The surface that this nanobody covered on aminopeptidase N from Gammaproteobacteria was mostly helical, with loops contributing the rest. It offered a mixture of charged, aromatic and aliphatic side chains.

The target sequence, which may be a single domain of the protein, was: MQKKDKEKVFGGDWTEEQFREFMLVESYDGTDKDFISGIRAYRHMLPETFAQFVAQFKAEGHNLSAADLEGKTLVQTLASHAQGVEYAEILKAAGAQ

The starting nanobody was: EVQLVESGGGLVQPGGSLTLSCAASGSTSRINNMAWYRQAPGKKRELVAGITRGGFPSYMDSVKGRFTISRDNAKNSVYLQMNSLRAEDTAVYYCAADLIGSTSLEYDYWGQGTLVTVSS

The two are predicted to dock like this:
């Protein structure tokens, strides 16, 4: 049974463990770790992969509306970046502010 | 301060292979993810492959099964094995790295790029 799951991971979708690795972050300046995780995922993931990450992030109790030290949320931050608009919409669809 | 230096680019025929290397130097202890981007003439720079500090790789759809990213943390290096190369893979390839805890929307450090030309 593990072989089928490994083959699926190698050929397609990320595993829960792989998504969780992007949630293992440190904050050196007091910024919300959930904000740091979201930005890290944005830098590294295509939109379809990011949607899967967001679903798991929410399901594991993380804050989709995490904000930086200036109070800008993930949605607000990503929407200001040309390539981030689609990612901001993914976050909003999952309930982010 | 991190410097990233790419190498291994060149001219190759369709179906051929190349290995790109990227060596990091300077203050490398906080390097987290590393990635390869590429930019073809007239196109936007796009993420090709990335790899976490723990060695977990990811790929854009068009290169899955053809390209392999790997990482040697002892050498502070990342590699891109490119097989079954196509004309559409012609681009300048850039190495990028982010730092642990970064909030930057772009990767924190970039190399100068190495040219890959796939020509029949």
């Amino acid at each position: 049974m593990q072989k089928k799951d490994k083959e699926k991971v190698f050929g397609g979708d990320w595993t829960e463990e792989q998504f969780r690795e992007f949630m293992l972050v440190e904050s050196y300046d007091g910024t919300d770790k959930d904000f740091i995780s979201g930005i890290r995922a944005y830098r590294h993931m295509l939109p379809e992969t990011f949607a899967q990450f967001v679903a798991q992030f929410k399901a594991e109790g993380h804050n989709l509306s995490a904000a930086d030290l200036e109070g800008k949320t993930l949605v607000q931050t990503l929407a200001s970046h040309a390539q981030g608009v689609e990612y901001a919409e993914i976050l909003k669809a999952a309930g982010a502010q | 301060e991190v410097q990233l230096v790419e190498s291994g680019g060149g001219l190759v025929q369709p179906g051929g292979s190349l290995t790109l290397s990227c060596a990091a130097s300077g203050s490398t202890s906080r390097i987290n993810n590393m990635a390869w981007y590429r930019q073809a003439p007239g196109k936007k720079r796009e993420l090709v492959a990335g790899i976490t500090r723990g060695g977990f790789p990811s790929y854009m759809d068009s290169v899955k099964g053809r390209f392999t990213i790997s990482r040697d943390n002892a050498k502070n290096s990342v590699y891109l094995q490119m097989n079954s190369l196509r004309a559409e893979d012609t681009a300048v390839y850039y190495c990028a790295a982010d730092l642990i805890g970064s909030t930057s929307l772009e990767y924190d450090y970039w190399g100068q790029g190495t040219l890959v030309t796939v020509s029949s």

All structures and binding effects described here were predicted by a model, and none should be taken as an experimental finding. Residues are numbered sequentially along each chain, without an antibody numbering scheme. Each round edited the best design so far, called the incumbent, and was judged against it.

Round 1 tried D98T in CDR3, where the binder's aspartate lay against target R43 and formed a salt bridge with it. Predicted affinity decreased sharply. The variant could not be placed reliably on the target, possibly because a neutral threonine left the arginine without a countercharge.

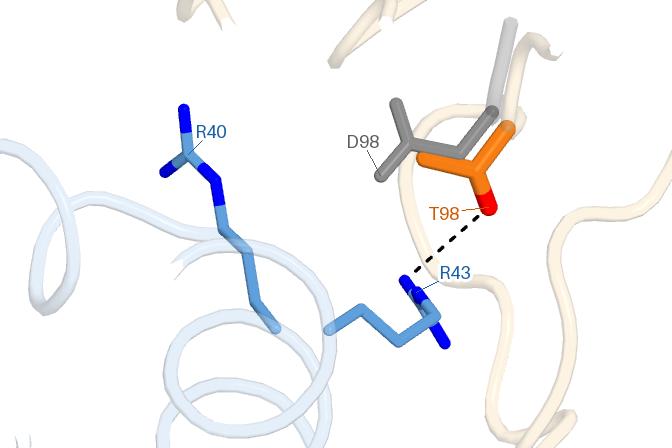
D98T is shown near target R40 and R43, with the old side chain gray, the new one orange and target residues blue. Here and below, any dashes link polar atoms that lie close in one sampled model; a bond that most other predictions lack is treated as absent in the text.

Round 2 applied G54S+S58N in CDR2. Binder G54 had only grazed target E21, while S58 rested on target W14 and hydrogen-bonded to H44. The pair was predicted to boost binding and gave a new incumbent. S54 now hydrogen-bonded to E21, and N58 kept W14 while packing against H44 and bonding to both its side chain and its backbone. Binder T103 also reached target T31. The added hydrogen bonds probably helped, though neither edit was tested alone.

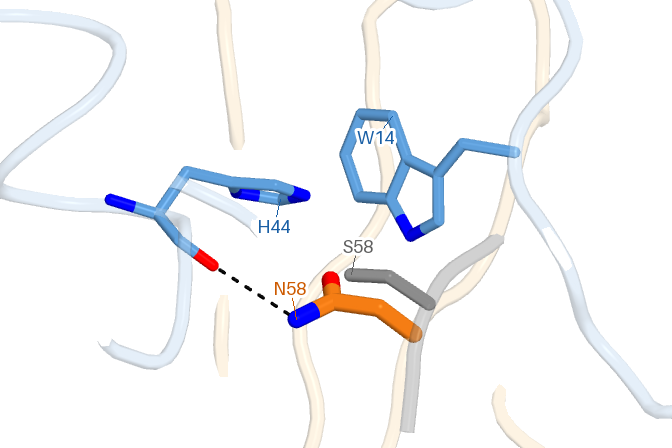
S58N is shown with target W14 and H44.

Round 3 repeated D98T on this incumbent, whose aspartate was still paired with target R43. The edit was predicted to be strongly deleterious, and again no dependable complex emerged. The changes in CDR2 apparently could not make up for the missing charge.

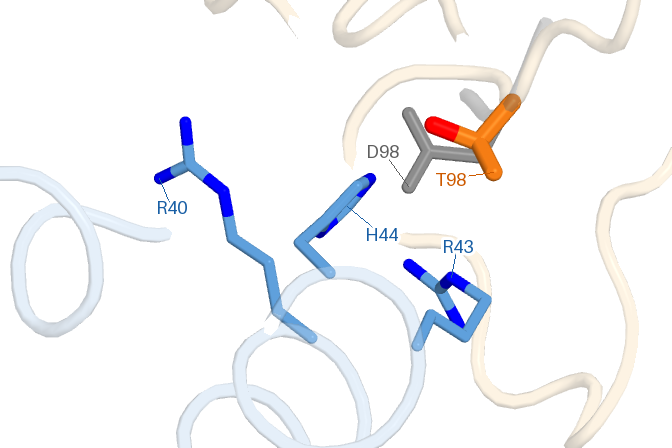
D98T appears beside target R40, R43 and H44.

In round 4, N58F replaced the asparagine that touched target W14 and hydrogen-bonded to H44. Predicted affinity decreased. The phenylalanine still packed against H44, but the hydrogen bonds and the W14 contact were gone, and binder T103 left target T31. A small polar side chain seemed to suit this position better than a ring with no polar group.

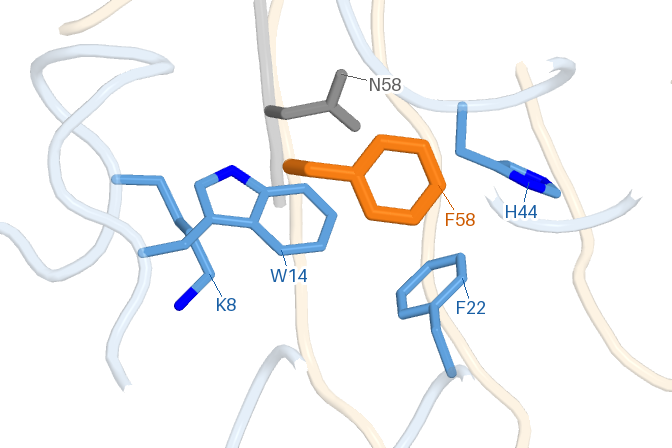
N58F is drawn among target W14, F22 and H44.

Round 5 combined N33Y+I51D+S104Y. Binder N33 had hydrogen-bonded to target R40 and H44, I51 had brushed H44, and S104 had made a backbone hydrogen bond with target R43. The set was predicted to diminish binding greatly, and its bound arrangement was uncertain. Crowding by the tyrosines was one possible cause, and a charge at position 51, which normally faces the nanobody core, was another.

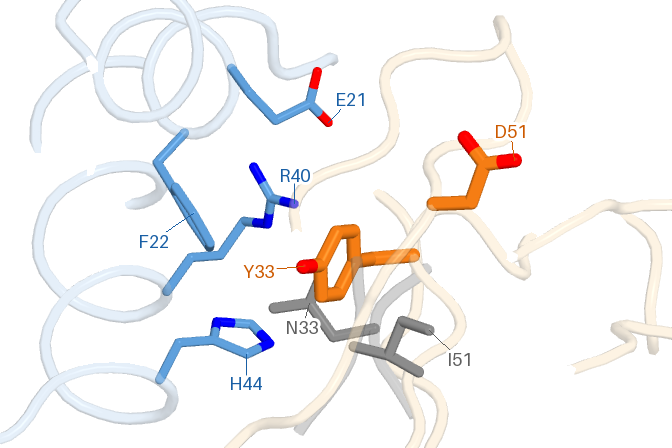
N33Y and I51D are shown near target E21, F22, R40 and H44.

Round 6 brought T52K+T103V+Y107E. Binder T52 had hydrogen-bonded to target E21 and touched F22, T103 had lain against target T31 and F35, and Y107 had covered target R43 while bonding to H44. A large decrease in predicted affinity followed, with no trustworthy placement of the nanobody. A long lysine in a snug site or the loss of the tyrosine ring could have been responsible.

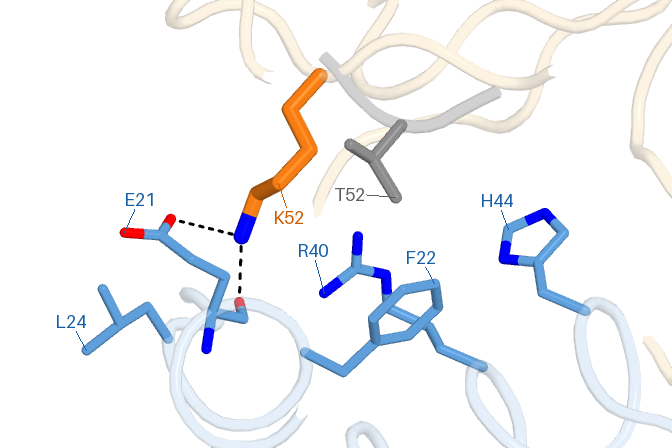
T52K is seen with target E21, F22, R40 and H44.

The edits of round 7 were N33L+T52K+R53A. They removed the binder's hydrogen-bonding groups at N33, facing target R40 and H44, and at T52, facing target E21, along with an arginine that scarcely reached E21. Together they were predicted to be highly deleterious. No clear binding mode was found, so the loss of polar partners was a plausible but untested explanation.

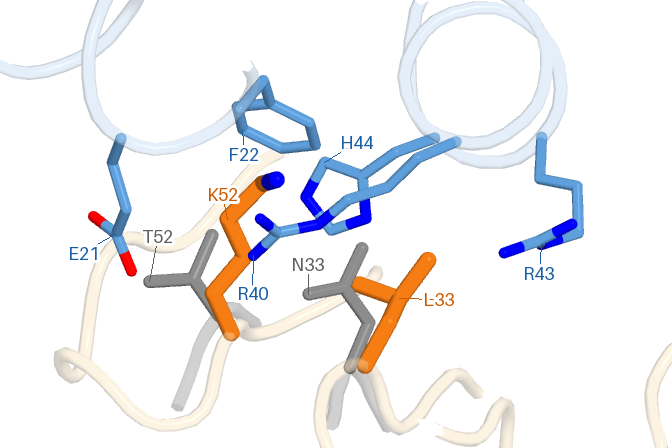
T52K and N33L are overlaid on the earlier design's pose near target E21, R40 and H44.

Round 8 tested I51L+S54Y, with binder I51 at the margin of target H44 and S54 hydrogen-bonded to target E21. Predicted affinity fell steeply. The leucine remained just as marginal, while the tyrosine lay against E21 without bonding to it. Its hydroxyl probably reached too far to stand in for that of serine, although a disturbance within the nanobody at position 51 could also have contributed.

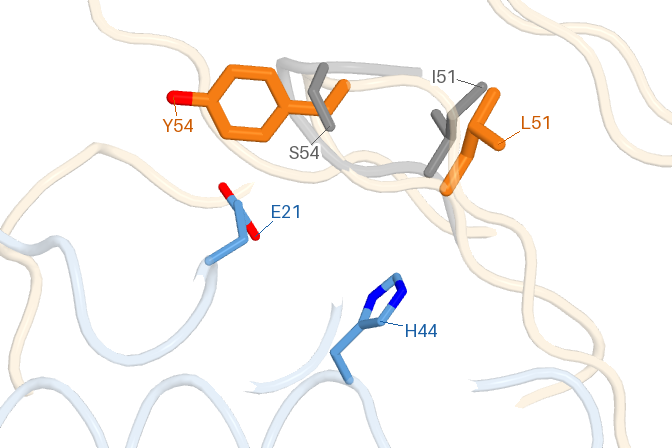
S54Y and I51L are shown with target E21 and H44.

Round 9 paired N33E+D98T, changing the binder asparagine that bonded to target R40 and H44 and the aspartate that bridged to target R43. The combination was predicted to be neutral, and the incumbent stayed. E33 formed a salt bridge with R40 and packed against H44, while T98 rested on R43. Because D98T alone had been so costly on the same incumbent, N33E evidently compensated for it. The two target arginines seemed to need a nearby carboxylate, which either binder position could supply.

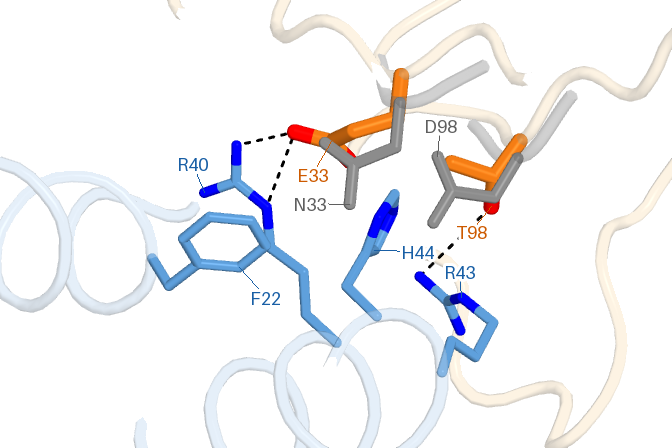
N33E and D98T appear with target R40, R43 and H44.

In round 10, R30K altered a CDR1 arginine that lay against target Y28. Predicted affinity was essentially unchanged, and the edit was not kept. The lysine made only glancing contact with Y28, which suggested that the original contact was worth little.

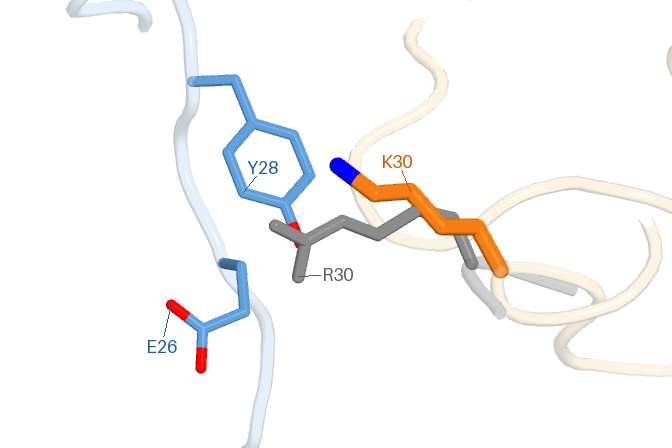
R30K is drawn beside target E26 and Y28.

Round 11 introduced I51W+L99F at binder positions that had only skimmed target H44 and R43, respectively. The pair was predicted to diminish binding. Neither ring gained a firm hold on the target, but contacts shifted elsewhere. Binder T52, R53 and T103 picked up interactions with target H44, E21 and I36, respectively, whereas R30 left Y28 and the hydrogen bonds from N33 to R40 and from T52 to E21 were lost. The extra bulk may have nudged the loops out of alignment.

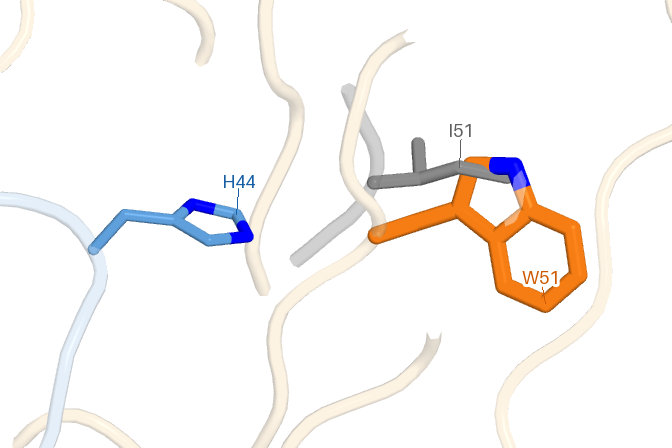
I51W is shown near target H44.

Round 12 applied R30D+N33D+T103V. Binder R30 had touched target Y28, N33 had bonded to target R40 and H44, and T103 had sat on target T31 and F35. Predicted affinity increased, and all three edits were carried forward. D33 formed a salt bridge with R40, and V103 settled against target F35 and I36. D30 had no lasting partner, and binder N58 no longer packed against H44. Charge pairing and a better nonpolar match were both reasonable sources of the gain, but their shares could not be separated.

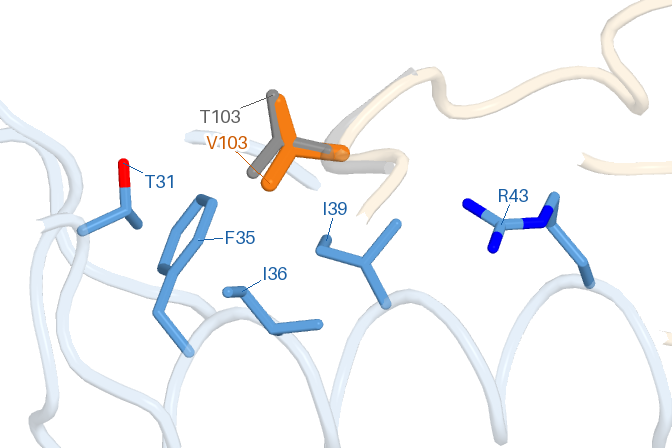
T103V is seen among target T31, F35, I36 and I39.

Round 13 made S29F+N32D+P57A+D98T. Binder S29 and P57 had no stable contact with the target, N32 lay just within reach of target R40, and D98 held its salt bridge with target R43. The set was predicted to be beneficial, and the variant became the incumbent. T98 stayed against R43 without the bridge, and the other three made no new contacts, so the contacts did not explain the gain. As in round 9, an acid at position 33 probably made D98 dispensable, perhaps helped here by D32.

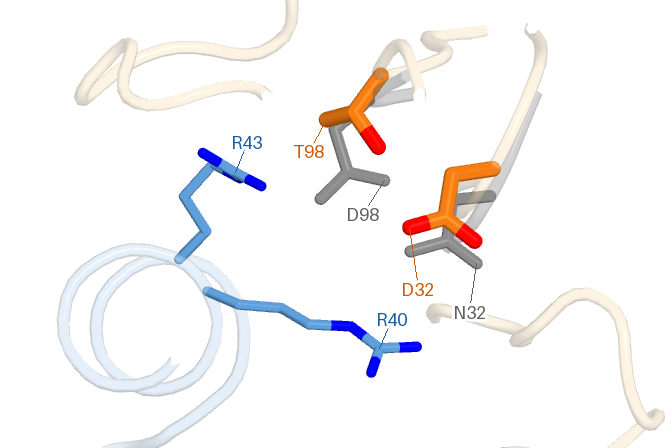
D98T and N32D are shown with target R40 and R43.

Round 14 tried D33E+I100F+S102A+V103S. Binder D33 had engaged target R40 and H44, I100 had rested on target E26 and Y28, S102 had grazed target I36 and R43, and V103 had covered target F35 and I36. Predicted affinity decreased markedly. E33 bridged to R43 instead of R40, F100 extended to target V25, A102 made a backbone hydrogen bond with R43, and S103 kept only F35. Among other shifts, binder L47 lost target H44 and N58 lost W14. Glutamate had been tolerated at position 33 when it paired with R40, so the change of partner or the thinner nonpolar contact at 103 may have outweighed the additions.

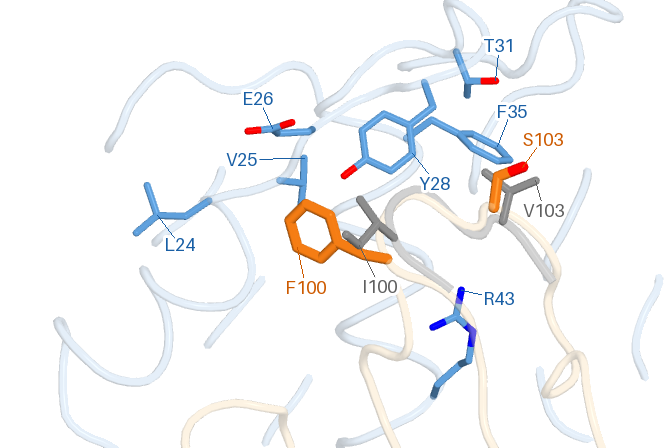
V103S and I100F appear near target V25, E26, Y28 and F35.

Round 15 consisted of D33T+R53K+S102I+Y107H. Binder D33 had paired with target R40, and Y107 had spanned target R43 and H44, while R53 and S102 made little or no contact. These edits were predicted to be severely deleterious, and the position of the nanobody was left unresolved. With no acid at either 33 or 98, the variant resembled those of rounds 1 and 3, though the other edits may have added to the cost.

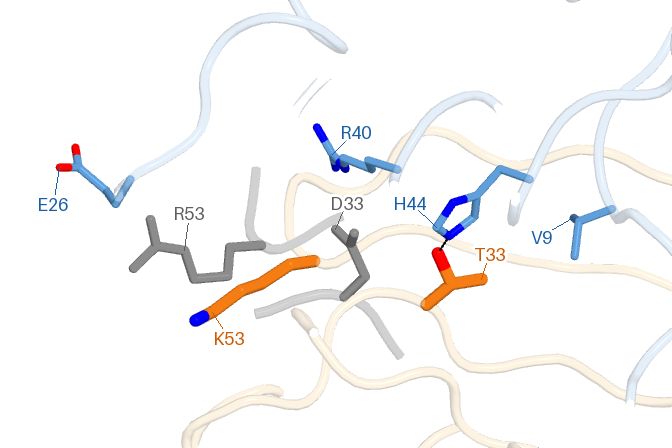
D33T and R53K are drawn with target E26, R40 and H44.

Round 16 tested S54Y+F56K+I100F+G101K. Binder S54 had bonded to target E21, F56 had lain across target W14, Q18 and F22, I100 had touched target E26 and Y28, and G101 had brushed target E26 and I36. The combination was predicted to diminish binding sharply and yielded no credible complex. Lysine on a partly aromatic patch, loss of the serine's hydrogen bond and loss of a flexible glycine were all candidate causes.

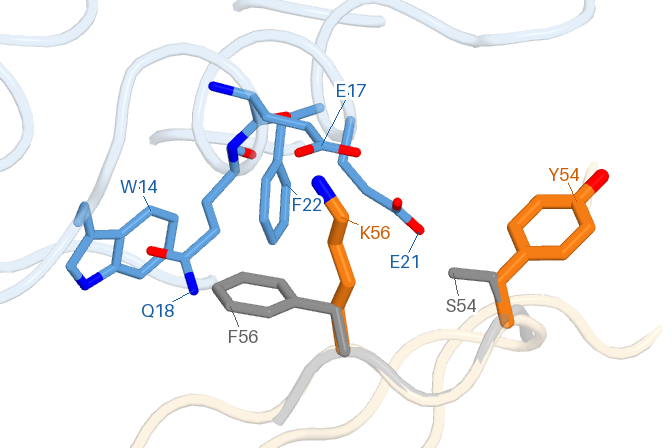
F56K and S54Y are overlaid on the earlier design's pose near target W14, Q18, E21 and F22.

Round 17 made the single edit F56M, replacing the ring that lay on target W14, Q18 and F22. Predicted affinity increased, and the edit was kept. The methionine gave up W14, retained Q18 and F22 and added target E21, while binder Y107 gained packing against target H44. A flexible nonpolar chain may have followed the helix surface more closely than the rigid ring.

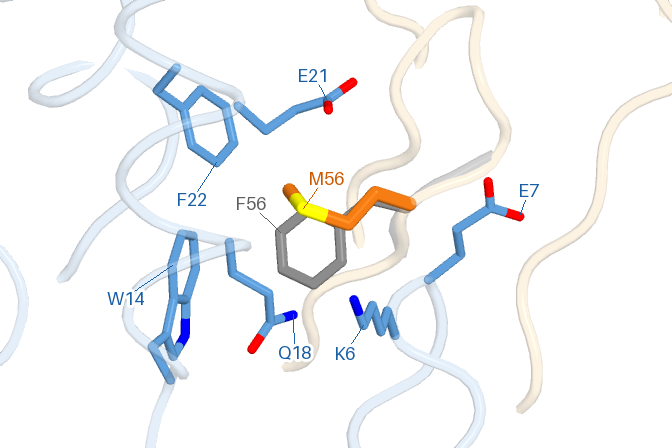
F56M is shown among target W14, Q18, E21 and F22.

This variant was the best overall, with a predicted affinity far above that of the starting nanobody. It carried S29F+R30D+N32D+N33D+G54S+F56M+P57A+S58N+D98T+T103V.

Its sequence was: EVQLVESGGGLVQPGGSLTLSCAASGSTFDIDDMAWYRQAPGKKRELVAGITRSGMANYMDSVKGRFTISRDNAKNSVYLQMNSLRAEDTAVYYCAATLIGSVSLEYDYWGQGTLVTVSS

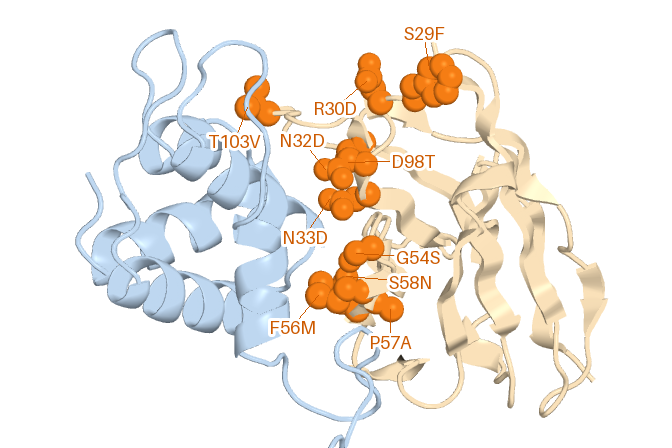
The whole final complex is shown with the target pale blue, the binder pale orange and the side chains that differ from the start as orange spheres.

The predictions most clearly favored a binder that placed a carboxylate near target R40 and R43. In the best design, binder D33 paired with R40, while T98 and Y107 packed against R43 and S104 made a backbone hydrogen bond with it. Target H44 was enclosed by binder D33, L47 and Y107. Small polar side chains were favored in CDR2, where T52 and S54 hydrogen-bonded to target E21 and N58 lay against target W14.

Nonpolar side chains carried much of the remaining modelled interface: binder M56 on target Q18, E21 and F22, I100 on target E26 and Y28, V103 on target F35 and I36, and the never-edited L105 among target I39, Y42, T77 and H81. The predictions disfavored leaving both binder positions 33 and 98 without an acid, and placing phenylalanine at 58. They also went against every variant with a replacement for I51, lysine at 52 or 56, tyrosine at 54 or a replacement for Y107, although those edits were only ever tried in combination with others.